# Reading the interface of a minibinder against a PPE domain protein

The starting design is an 84-residue minibinder that lays two helices against a PPE domain-containing protein from Mycolicibacterium.

Target sequence: MSYNEVVGELTRGRGPGPLARASAGWVLIAEEFDRVADDCDDAVAELKRAGDDDAAHRLERFGRWLRELSMSAAAAARRAENASVAHSVSVLRMPAETAAGEADDRAVAQVMRDYDRACRASIRPWRTPQPPGGPGRK

Starting binder sequence: MAKKMKEKLAKKLNKAFDRLKERSAEAAEVFDDDPEEREEFVEAYKEIVKALFEQALKAFGIDPDDPLYEQLVKYYKRLSKVFD

Folding the sequences together gives this model.
């Protein structure tokens, strides 16, 4: 891959803007899951007052799982933000096209490896925590 | 679980599904120049969507004959096809 192709990919395809928007998006997703979990907590209290303990227990486990998803989404947001910063750093670190061919090639490859590592951390925006157990886990 | 409570929770979850769809589509743009990484991202998204759908059905006590079942299936199908 030529120097111009690498620089073109950095400046066109993976700018810090899309990564920052992805990070903000994962924050919003985390907040939405927390809101649903809060509503689950309210519903659990209502179910307990009505004596529907089985439904209350199921919804309690689901709410806890949603909060774990929220924490995973917040972690994905942090990884996307780190990748956005890494992109800006990669642009700043990219060597100019010069007559120092082999040294420039190694420096370019290192910049791209560091950037790819940061992007790979955001490939899975979160790990899905183990869902609540089935009916027989009581 | 009362019908109104199921409807309220399903509505909140569907809103979270809409946000998940919107933000995942934006995040996938990060990988437009690497088809293998994009595919891995899409598969992770599909796993999460499936898990949310299955766990919501169990938690809310929504059987296939519940009117809310078709509503959630419709949302799940839309979310699953966002990258198709």
């Amino acid at each position: 891959m030529s120097y111009n192709e690498v620089v073109g990919e950095l400046t066109r395809g993976r700018g810090p803007g899309p990564l920052a928007r992805a990070s903000a998006g994962w924050v919003l997703i985390a907040e939405e899951f927390d809101r649903v979990a809060d509503d689950c907590d309210d519903a659990v209290a209502e179910l307990k007052r009505a004596g529907d303990d089985d439904a209350a227990h199921r919804l309690e486990r689901f709410g806890r799982w949603l909060r774990e998803l929220s924490m995973s989404a917040a972690a994905a947001a942090r990884r996307a933000e780190n990748a956005s910063v890494a992109h800006s750093v990669s642009v700043l670190r990219m060597p100019a096209e010069t007559a120092a061919g082999e040294a420039d090639d190694r420096a370019v490859a290192q910049v791209m490896r560091d950037y790819d590592r940061a992007c790979r951390a955001s490939i899975r925006p979160w790990r899905t925590p183990q869902p609540p157990g089935g009916p027989g886990r009581k | 679980m009362a019908k109104k409570m199921k409807e309220k929770l399903a509505k909140k979850l569907n809103k979270a599904f809409d946000r998940l769809k919107e933000r995942s589509a934006e995040a996938a743009e990060v990988f437009d120049d690497d088809p293998e990484e994009r595919e891995e991202f899409v598969e992770a998204y599909k796993e999460i969507v499936k898990a949310l759908f299955e766990q919501a059905l169990k938690a809310f006590g929504i059987d296939p004959d519940d009117p809310l079942y078709e509503q959630l299936v419709k949302y799940y199908k839309r979310l699953s096809k966002v990258f198709d």

All structures and outcomes here are computed predictions, and none is an experimental measurement.

The binder's first helix runs along the target from Leu47 to Pro18, mixing nonpolar contacts with salt bridges. Its second helix meets the target's aromatic Trp26, Phe33, Phe62 and Trp65, along with loop residues between Ile123 and Pro132. Each variant is built from the best design so far and compared with it. Replaced residues always belong to the binder, and the partners they touch belong to the target.

## Variant 1

What does phenylalanine in place of Gln55 do? This second-helix glutamine lies against the target's Phe62, Trp65, Pro131 and Pro132.

The variant underperforms the starting design in silico by a wide margin, and no reliable binding arrangement emerges. Aromatic and proline neighbours ordinarily suit phenylalanine, so the contacts do not explain this result.

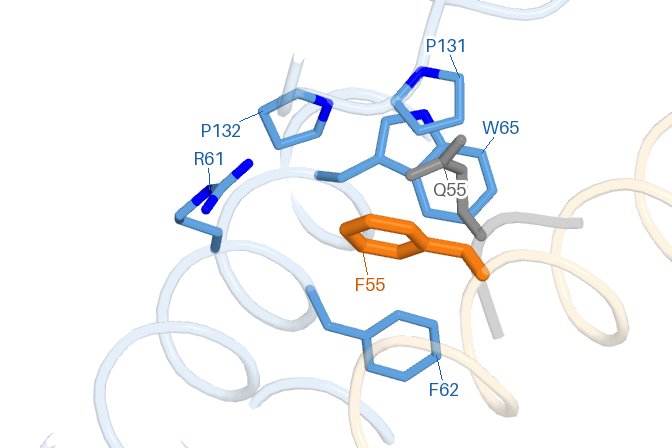
Phenylalanine in place of Gln55 near the target's Phe62, Trp65 and Pro131, with the old side chain gray, the new one orange and target residues blue. These views use one predicted model apiece and draw its polar contacts as dashes; only those that persist from model to model count as bonds in the text.

## Variant 2

How does asparagine in place of Lys15 fare? The lysine, in the first helix, only grazes the target's Glu32.

The design performs about the same in silico and is not kept. Asparagine also just brushes Glu32, while a salt bridge appears between binder Glu40 and target Arg124. Position 15 seems too peripheral for its charge to matter much.

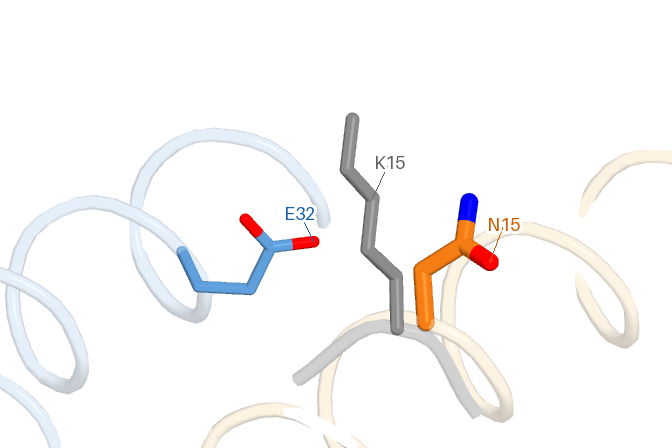
Asparagine in place of Lys15, with the target's Glu32.

## Variant 3

What follows from tyrosine in place of Met1? At the binder's tip, methionine rests on the target's Leu47 and makes a backbone hydrogen bond to Asp52.

In silico, this variant underperforms severely, and its placement on the target becomes uncertain. A rigid ring may be unable to settle where the flexible methionine does.

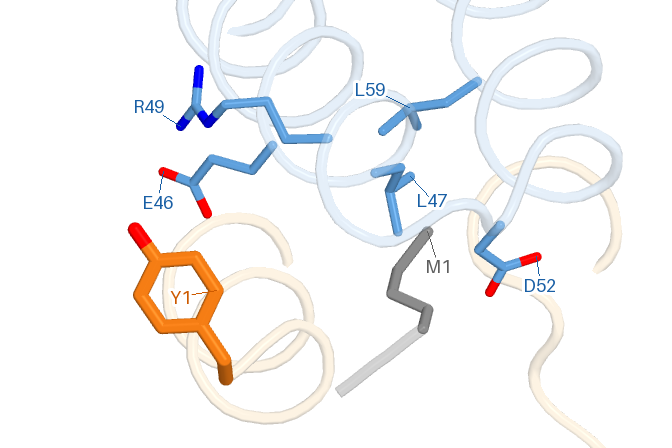
Tyrosine in place of Met1, laid onto the earlier pose beside the target's Leu47, Asp52 and Leu59.

## Variant 4

What is the effect of asparagine in place of Leu52? This second-helix leucine nestles among the target's Phe33, Trp65 and Leu69.

The variant underperforms heavily in silico. Asparagine keeps only Trp65, the binder shifts, and its Met1, Leu9 and Leu20 each lose a contact. A short polar amide is probably a poor match for this oily patch.

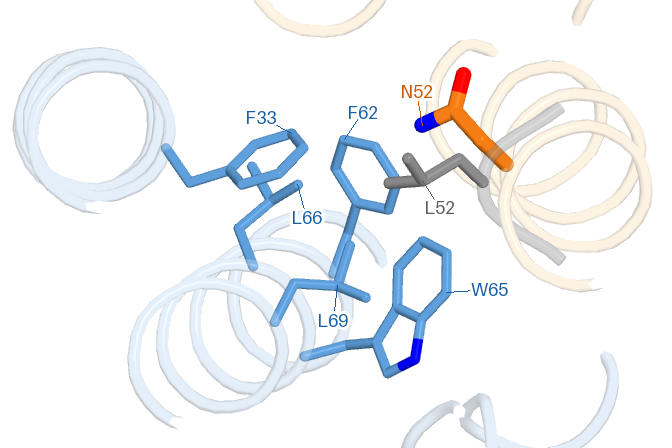
Asparagine in place of Leu52, with the target's Phe33, Trp65 and Leu69.

## Variant 5

What happens with tryptophan in place of Leu13 and isoleucine in place of Glu40? Leu13, in the first helix, skims the target's Val36, and Glu40, in the second, skims Ile123.

Together they underperform in silico. Tryptophan reaches the target's Phe33, Phe62 and Leu66, while isoleucine finds no lasting partner. Binder Ala56 loses Phe62, and binder Arg19 approaches the similarly charged Arg35. The large ring may crowd the interface, but the two replacements cannot be judged separately.

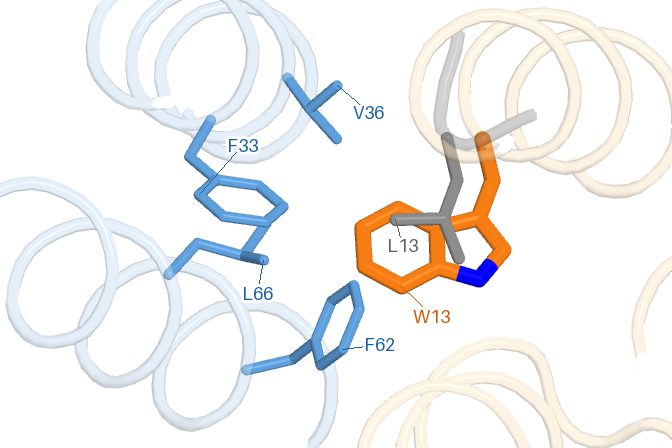
Tryptophan in place of Leu13, with the target's Phe33, Val36, Phe62 and Leu66.

## Variant 6

What about aspartate in place of Glu37 and isoleucine in place of Phe41? In the second helix, Glu37 forms salt bridges with the target's Arg14 and Arg120 and touches Ile123, while Phe41 leans on Trp26.

This pair underperforms the starting design in silico. The shorter aspartate keeps Arg120 and Ile123 but loses Arg14, and isoleucine trades Trp26 for Ile123. Binder Ala27 also leaves Trp26, and binder Glu29 loses its salt bridge to Arg21. Reduced reach at either replaced position could be responsible.

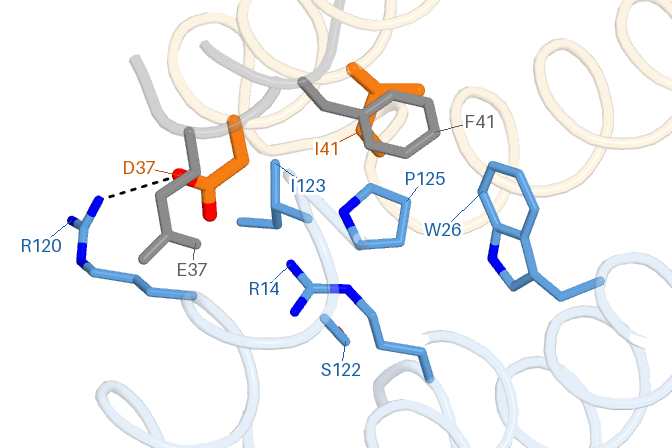
Aspartate in place of Glu37 and isoleucine in place of Phe41, with the target's Arg14, Trp26, Arg120 and Ile123.

## Variant 7

How do isoleucine in place of Glu26 and glycine in place of Val30 change things? Both sit late in the first helix, where Glu26 has no stable partner and Val30 touches the target's Pro18 and Leu19.

The variant outperforms the starting design in silico and becomes the best design so far, carrying both replacements forward. Isoleucine settles on the target's Gly25, while the new glycine only brushes Arg14, Pro18 and Ala22. Farther away, binder Met1 gains Ala55 and binder Lys8 pairs with Glu46, though Met5 and Leu9 shed some contacts. Covering the exposed surface at Gly25 may help, as may removing bulk at position 30, but neither is tested alone.

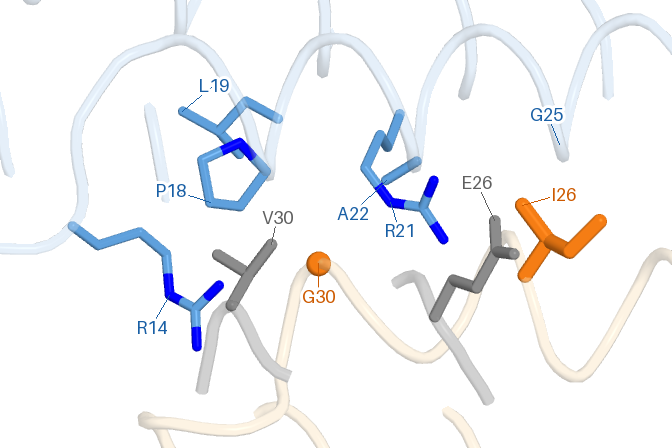
Isoleucine in place of Glu26 and glycine in place of Val30, with the target's Pro18, Leu19, Ala22 and Gly25.

## Variant 8

What does arginine in place of Leu52 bring? In the best design so far, the leucine sits against the target's Phe62 and Trp65.

The result underperforms sharply in silico. Arginine touches Glu68 and Leu69 and hydrogen-bonds to Ser72 and, through a backbone contact, Trp65. However, the binder moves and its Met1 loses Leu47, Asp52 and Ala55. As with asparagine, polar chemistry seems unable to stand in for leucine here.

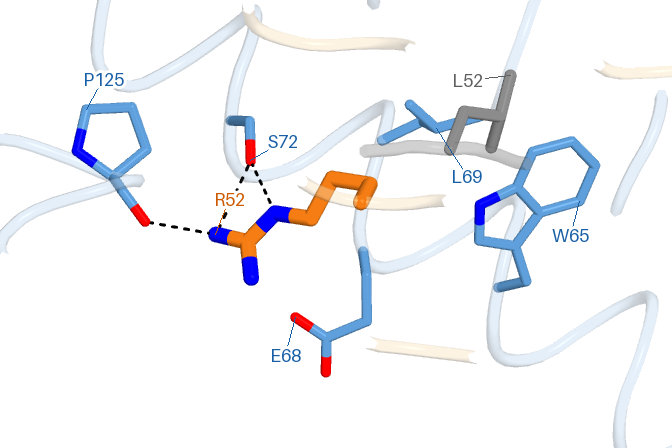
Arginine in place of Leu52, with the old binder laid onto the new pose near the target's Trp65, Glu68, Leu69 and Ser72.

## Variant 9

Does isoleucine in place of Ala27 make a difference? This first-helix alanine touches the target's Gly25 and Trp26.

The two designs are roughly level in silico, so alanine stays. Isoleucine adds Ala22, and binder Met5 and Ala44 gain contacts, but binder Lys8 and Leu20 lose some. There appears to be room for a larger side chain, with little net benefit.

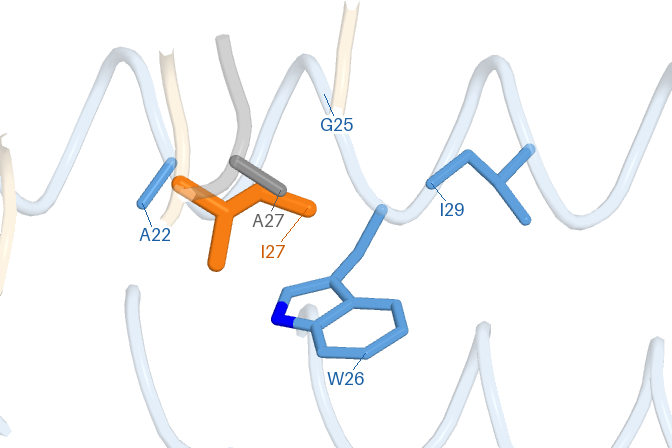
Isoleucine in place of Ala27, with the target's Ala22, Gly25 and Trp26.

## Variant 10

What comes of glutamine in place of Leu20 and leucine in place of Phe60? Leu20, in the first helix, contacts the target's Ile29, Glu32 and Phe33. Phe60, in the second, contacts Leu59 and Phe62.

The combination greatly underperforms in silico. Glutamine loses Phe33, the new leucine scarcely reaches Leu59, and the salt bridge from binder Lys8 to Glu46 disappears. Both replacements give up contact with a target aromatic ring, so either could account for the drop.

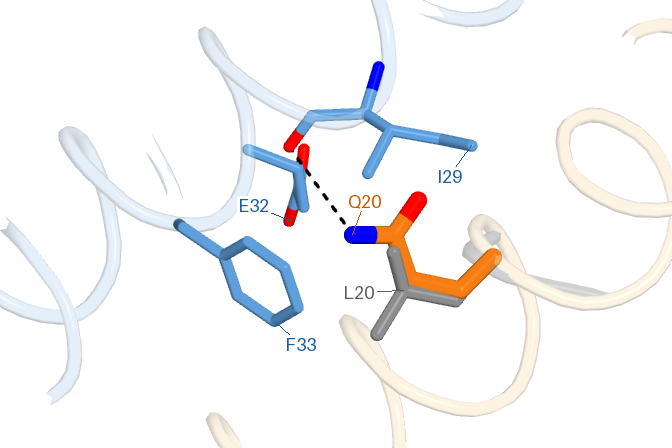
Glutamine in place of Leu20, with the target's Ile29, Glu32 and Phe33.

## Variant 11

How does phenylalanine in place of Gln55 fare in a binder carrying Ile26 and Gly30? The glutamine still lies against the target's Phe62, Trp65, Pro131 and Pro132.

This time the variant outperforms in silico and becomes the best design so far. Phenylalanine keeps those neighbours and adds Arg61. Binder Phe31, Ala44 and Glu47 gain contacts with Ala22, Trp126 and Thr128 respectively, while a few first-helix contacts lapse. The ring plausibly suits this aromatic, proline-lined site. Its opposite effect in the starting design suggests a dependence on the rest of the binder, though the contacts do not show why.

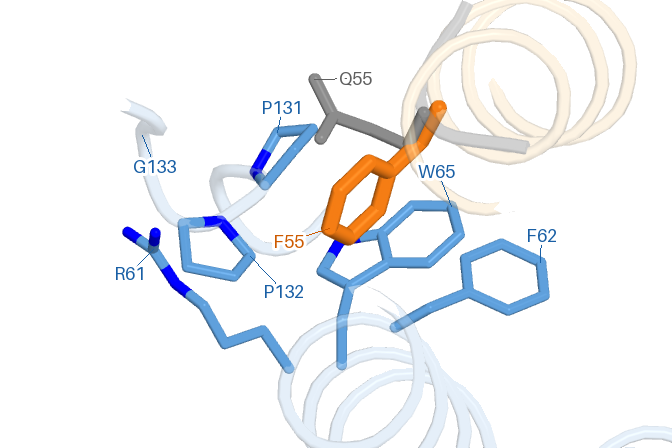
Phenylalanine in place of Gln55, with the target's Arg61, Phe62, Trp65, Pro131 and Pro132.

## Variant 12

What does alanine in place of Arg23 do? This first-helix arginine lies on the target's Leu28, hydrogen-bonds to its backbone and forms a salt bridge with Glu31, though it is also near the positive Arg35.

The variant underperforms the best design so far in silico. Alanine touches Leu28 and Ile29 but cannot make either polar link, and other contacts rearrange. Those links probably outweigh any repulsion from Arg35.

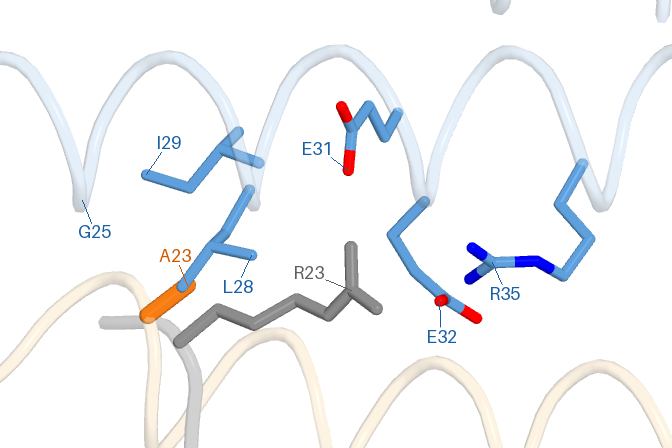
Alanine in place of Arg23, with the target's Leu28, Ile29, Glu31 and Arg35.

## Variant 13

And glycine in place of Arg23, the residue that links to the target's Leu28 and Glu31?

It too underperforms in silico. Glycine makes only glancing contact with Gly25 and Ile29, and binder Arg19 loses its salt bridge to Glu32. The missing arginine links are again a likely cause, and glycine may also loosen the helix.

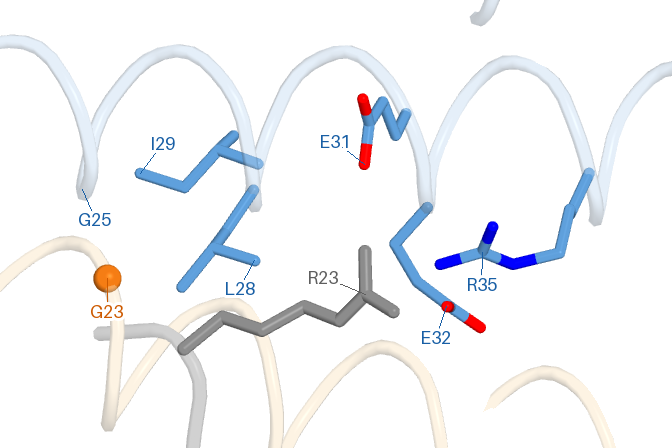
Glycine in place of Arg23, with the target's Gly25, Leu28, Ile29 and Glu31.

## Variant 14

What is the result of glutamate in place of Ala59? This second-helix alanine sits against the target's Phe62 and makes a backbone hydrogen bond with Arg58.

In silico, the variant underperforms by a large margin. Glutamate pairs with Arg61 and touches Pro131, but the binder is displaced, pulling its Met1 from Leu47 and Asp52 and its Leu20 from Phe33. A small nonpolar residue probably lets the helix lie close in a way that a new salt bridge cannot make up for.

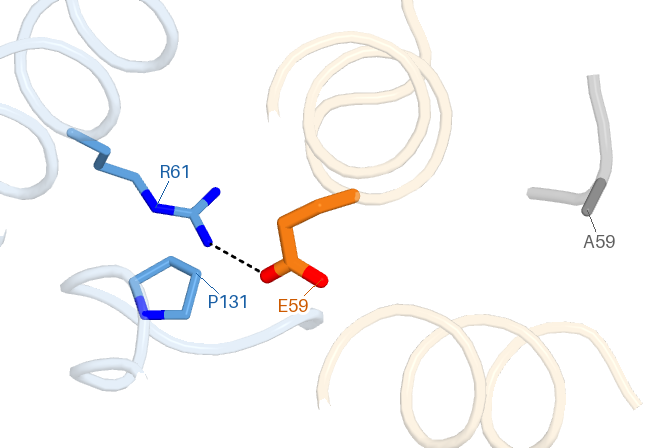
Glutamate in place of Ala59, with the old binder laid onto the new pose near the target's Arg61 and Pro131.

## Variant 15

How does the binder respond to glycine in place of Lys8? This lysine, early in the first helix, forms a salt bridge with the target's Glu46.

The variant underperforms drastically in silico. Glycine has no persistent contact, and binder Arg23 loses its hydrogen bond to Leu28. Since the salt bridge also vanishes with Ile27 at little cost, weakening of the helix by glycine may be part of the explanation.

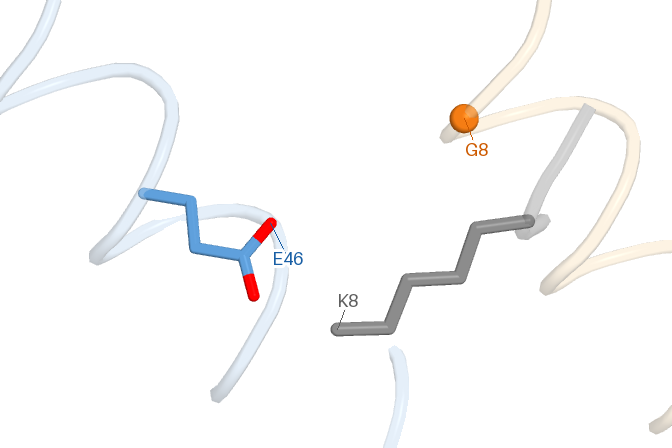
Glycine in place of Lys8, with the target's Glu46.

## Variant 16

What does lysine in place of Ala16 achieve? The alanine, midway along the first helix, touches the target's Glu32.

It underperforms in silico. Lysine reaches Val36 and forms a salt bridge with Glu32, as does binder Arg23. These apparent gains leave the outcome unexplained, although a long charged side chain may be costly to fit into a close approach.

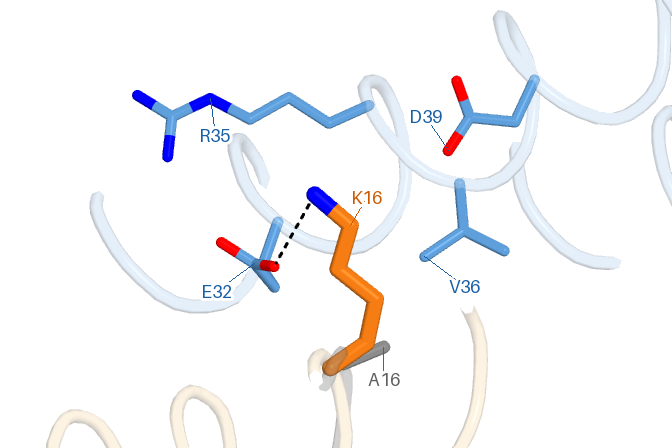
Lysine in place of Ala16, with the target's Glu32 and Val36.

## Variant 17

What happens with leucine in place of Met1? The terminal methionine now touches the target's Leu47 and Ala55 and makes its backbone hydrogen bond to Asp52.

The variant underperforms badly in silico. Leucine retains only Leu47. Taken with the tyrosine result, this suggests that the site favors methionine's slender, unbranched shape over nonpolar character alone.

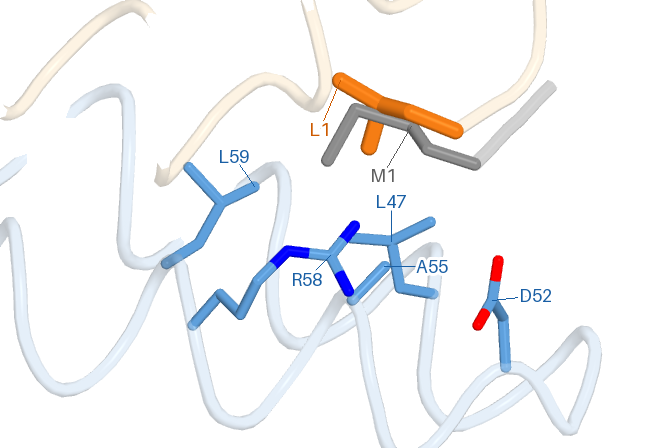
Leucine in place of Met1, with the target's Leu47, Asp52 and Ala55.

## Variant 18

How does glutamate in place of Phe60 turn out? The second-helix ring rests on the target's Leu59 and Phe62.

This design underperforms steeply in silico, with no dependable placement on the target. Exchanging an aromatic ring for a charge on this hydrophobic surface probably removes an anchor.

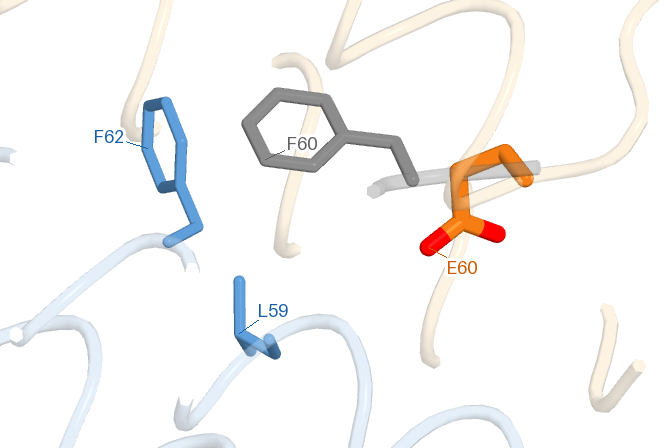
Glutamate in place of Phe60, with the target's Leu59 and Phe62.

## Variant 19

What follows from alanine in place of Arg23 together with aspartate in place of Glu29? In the first helix, Arg23 links to the target's Leu28 and Glu31, while Glu29 only brushes Arg21.

The pair underperforms in silico. Alanine touches Gly25 and Ile29, and aspartate has no consistent partner. Alanine alone already underperforms, so losing the arginine may be explanation enough.

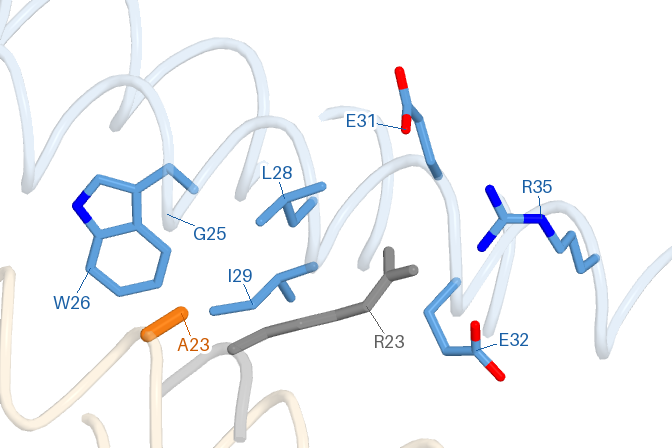
Alanine in place of Arg23, with the target's Gly25, Leu28, Ile29 and Glu31.

## The final design and what the target favors

The best design overall is variant 11, which carries Ile26, Gly30 and Phe55. It outperforms the starting design in silico, and its interface is predicted with confidence.

Final binder sequence: MAKKMKEKLAKKLNKAFDRLKERSAIAAEGFDDDPEEREEFVEAYKEIVKALFEFALKAFGIDPDDPLYEQLVKYYKRLSKVFD

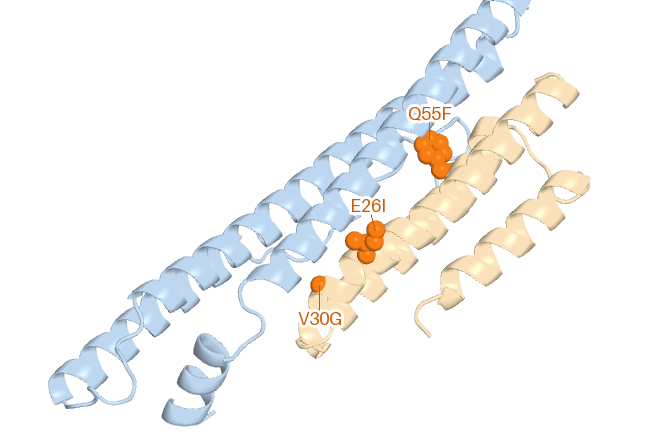
The whole final complex, with the target pale blue, the binder pale orange and side chains that differ from the start as orange spheres.

The predictions favor nonpolar residues against the target's Leu59, Phe62 and Trp65: leucine at binder position 52, a small alanine at 59 and phenylalanine at 60. Phenylalanine at 55 extends this patch, but is favored only in the binder carrying Ile26 and Gly30, themselves supported only as a pair.

Along the rest of the interface, the predictions favor methionine at position 1 near the target's Leu47, lysine at 8 facing Glu46, alanine at 16, and arginine at 23 reaching Leu28 and Glu31. Binder Leu20, Glu37 and Phe41 may also matter, though each is changed only alongside another residue. Positions 15 and 27 tolerate the replacements tried.

The predictions disfavor polar or charged side chains at 52, 59 and 60, tyrosine or leucine at the tip, and stripping away the side chains at 8 or 23. A new salt bridge or extra contact is not enough to improve predicted binding, especially when it moves the binder off its existing anchors.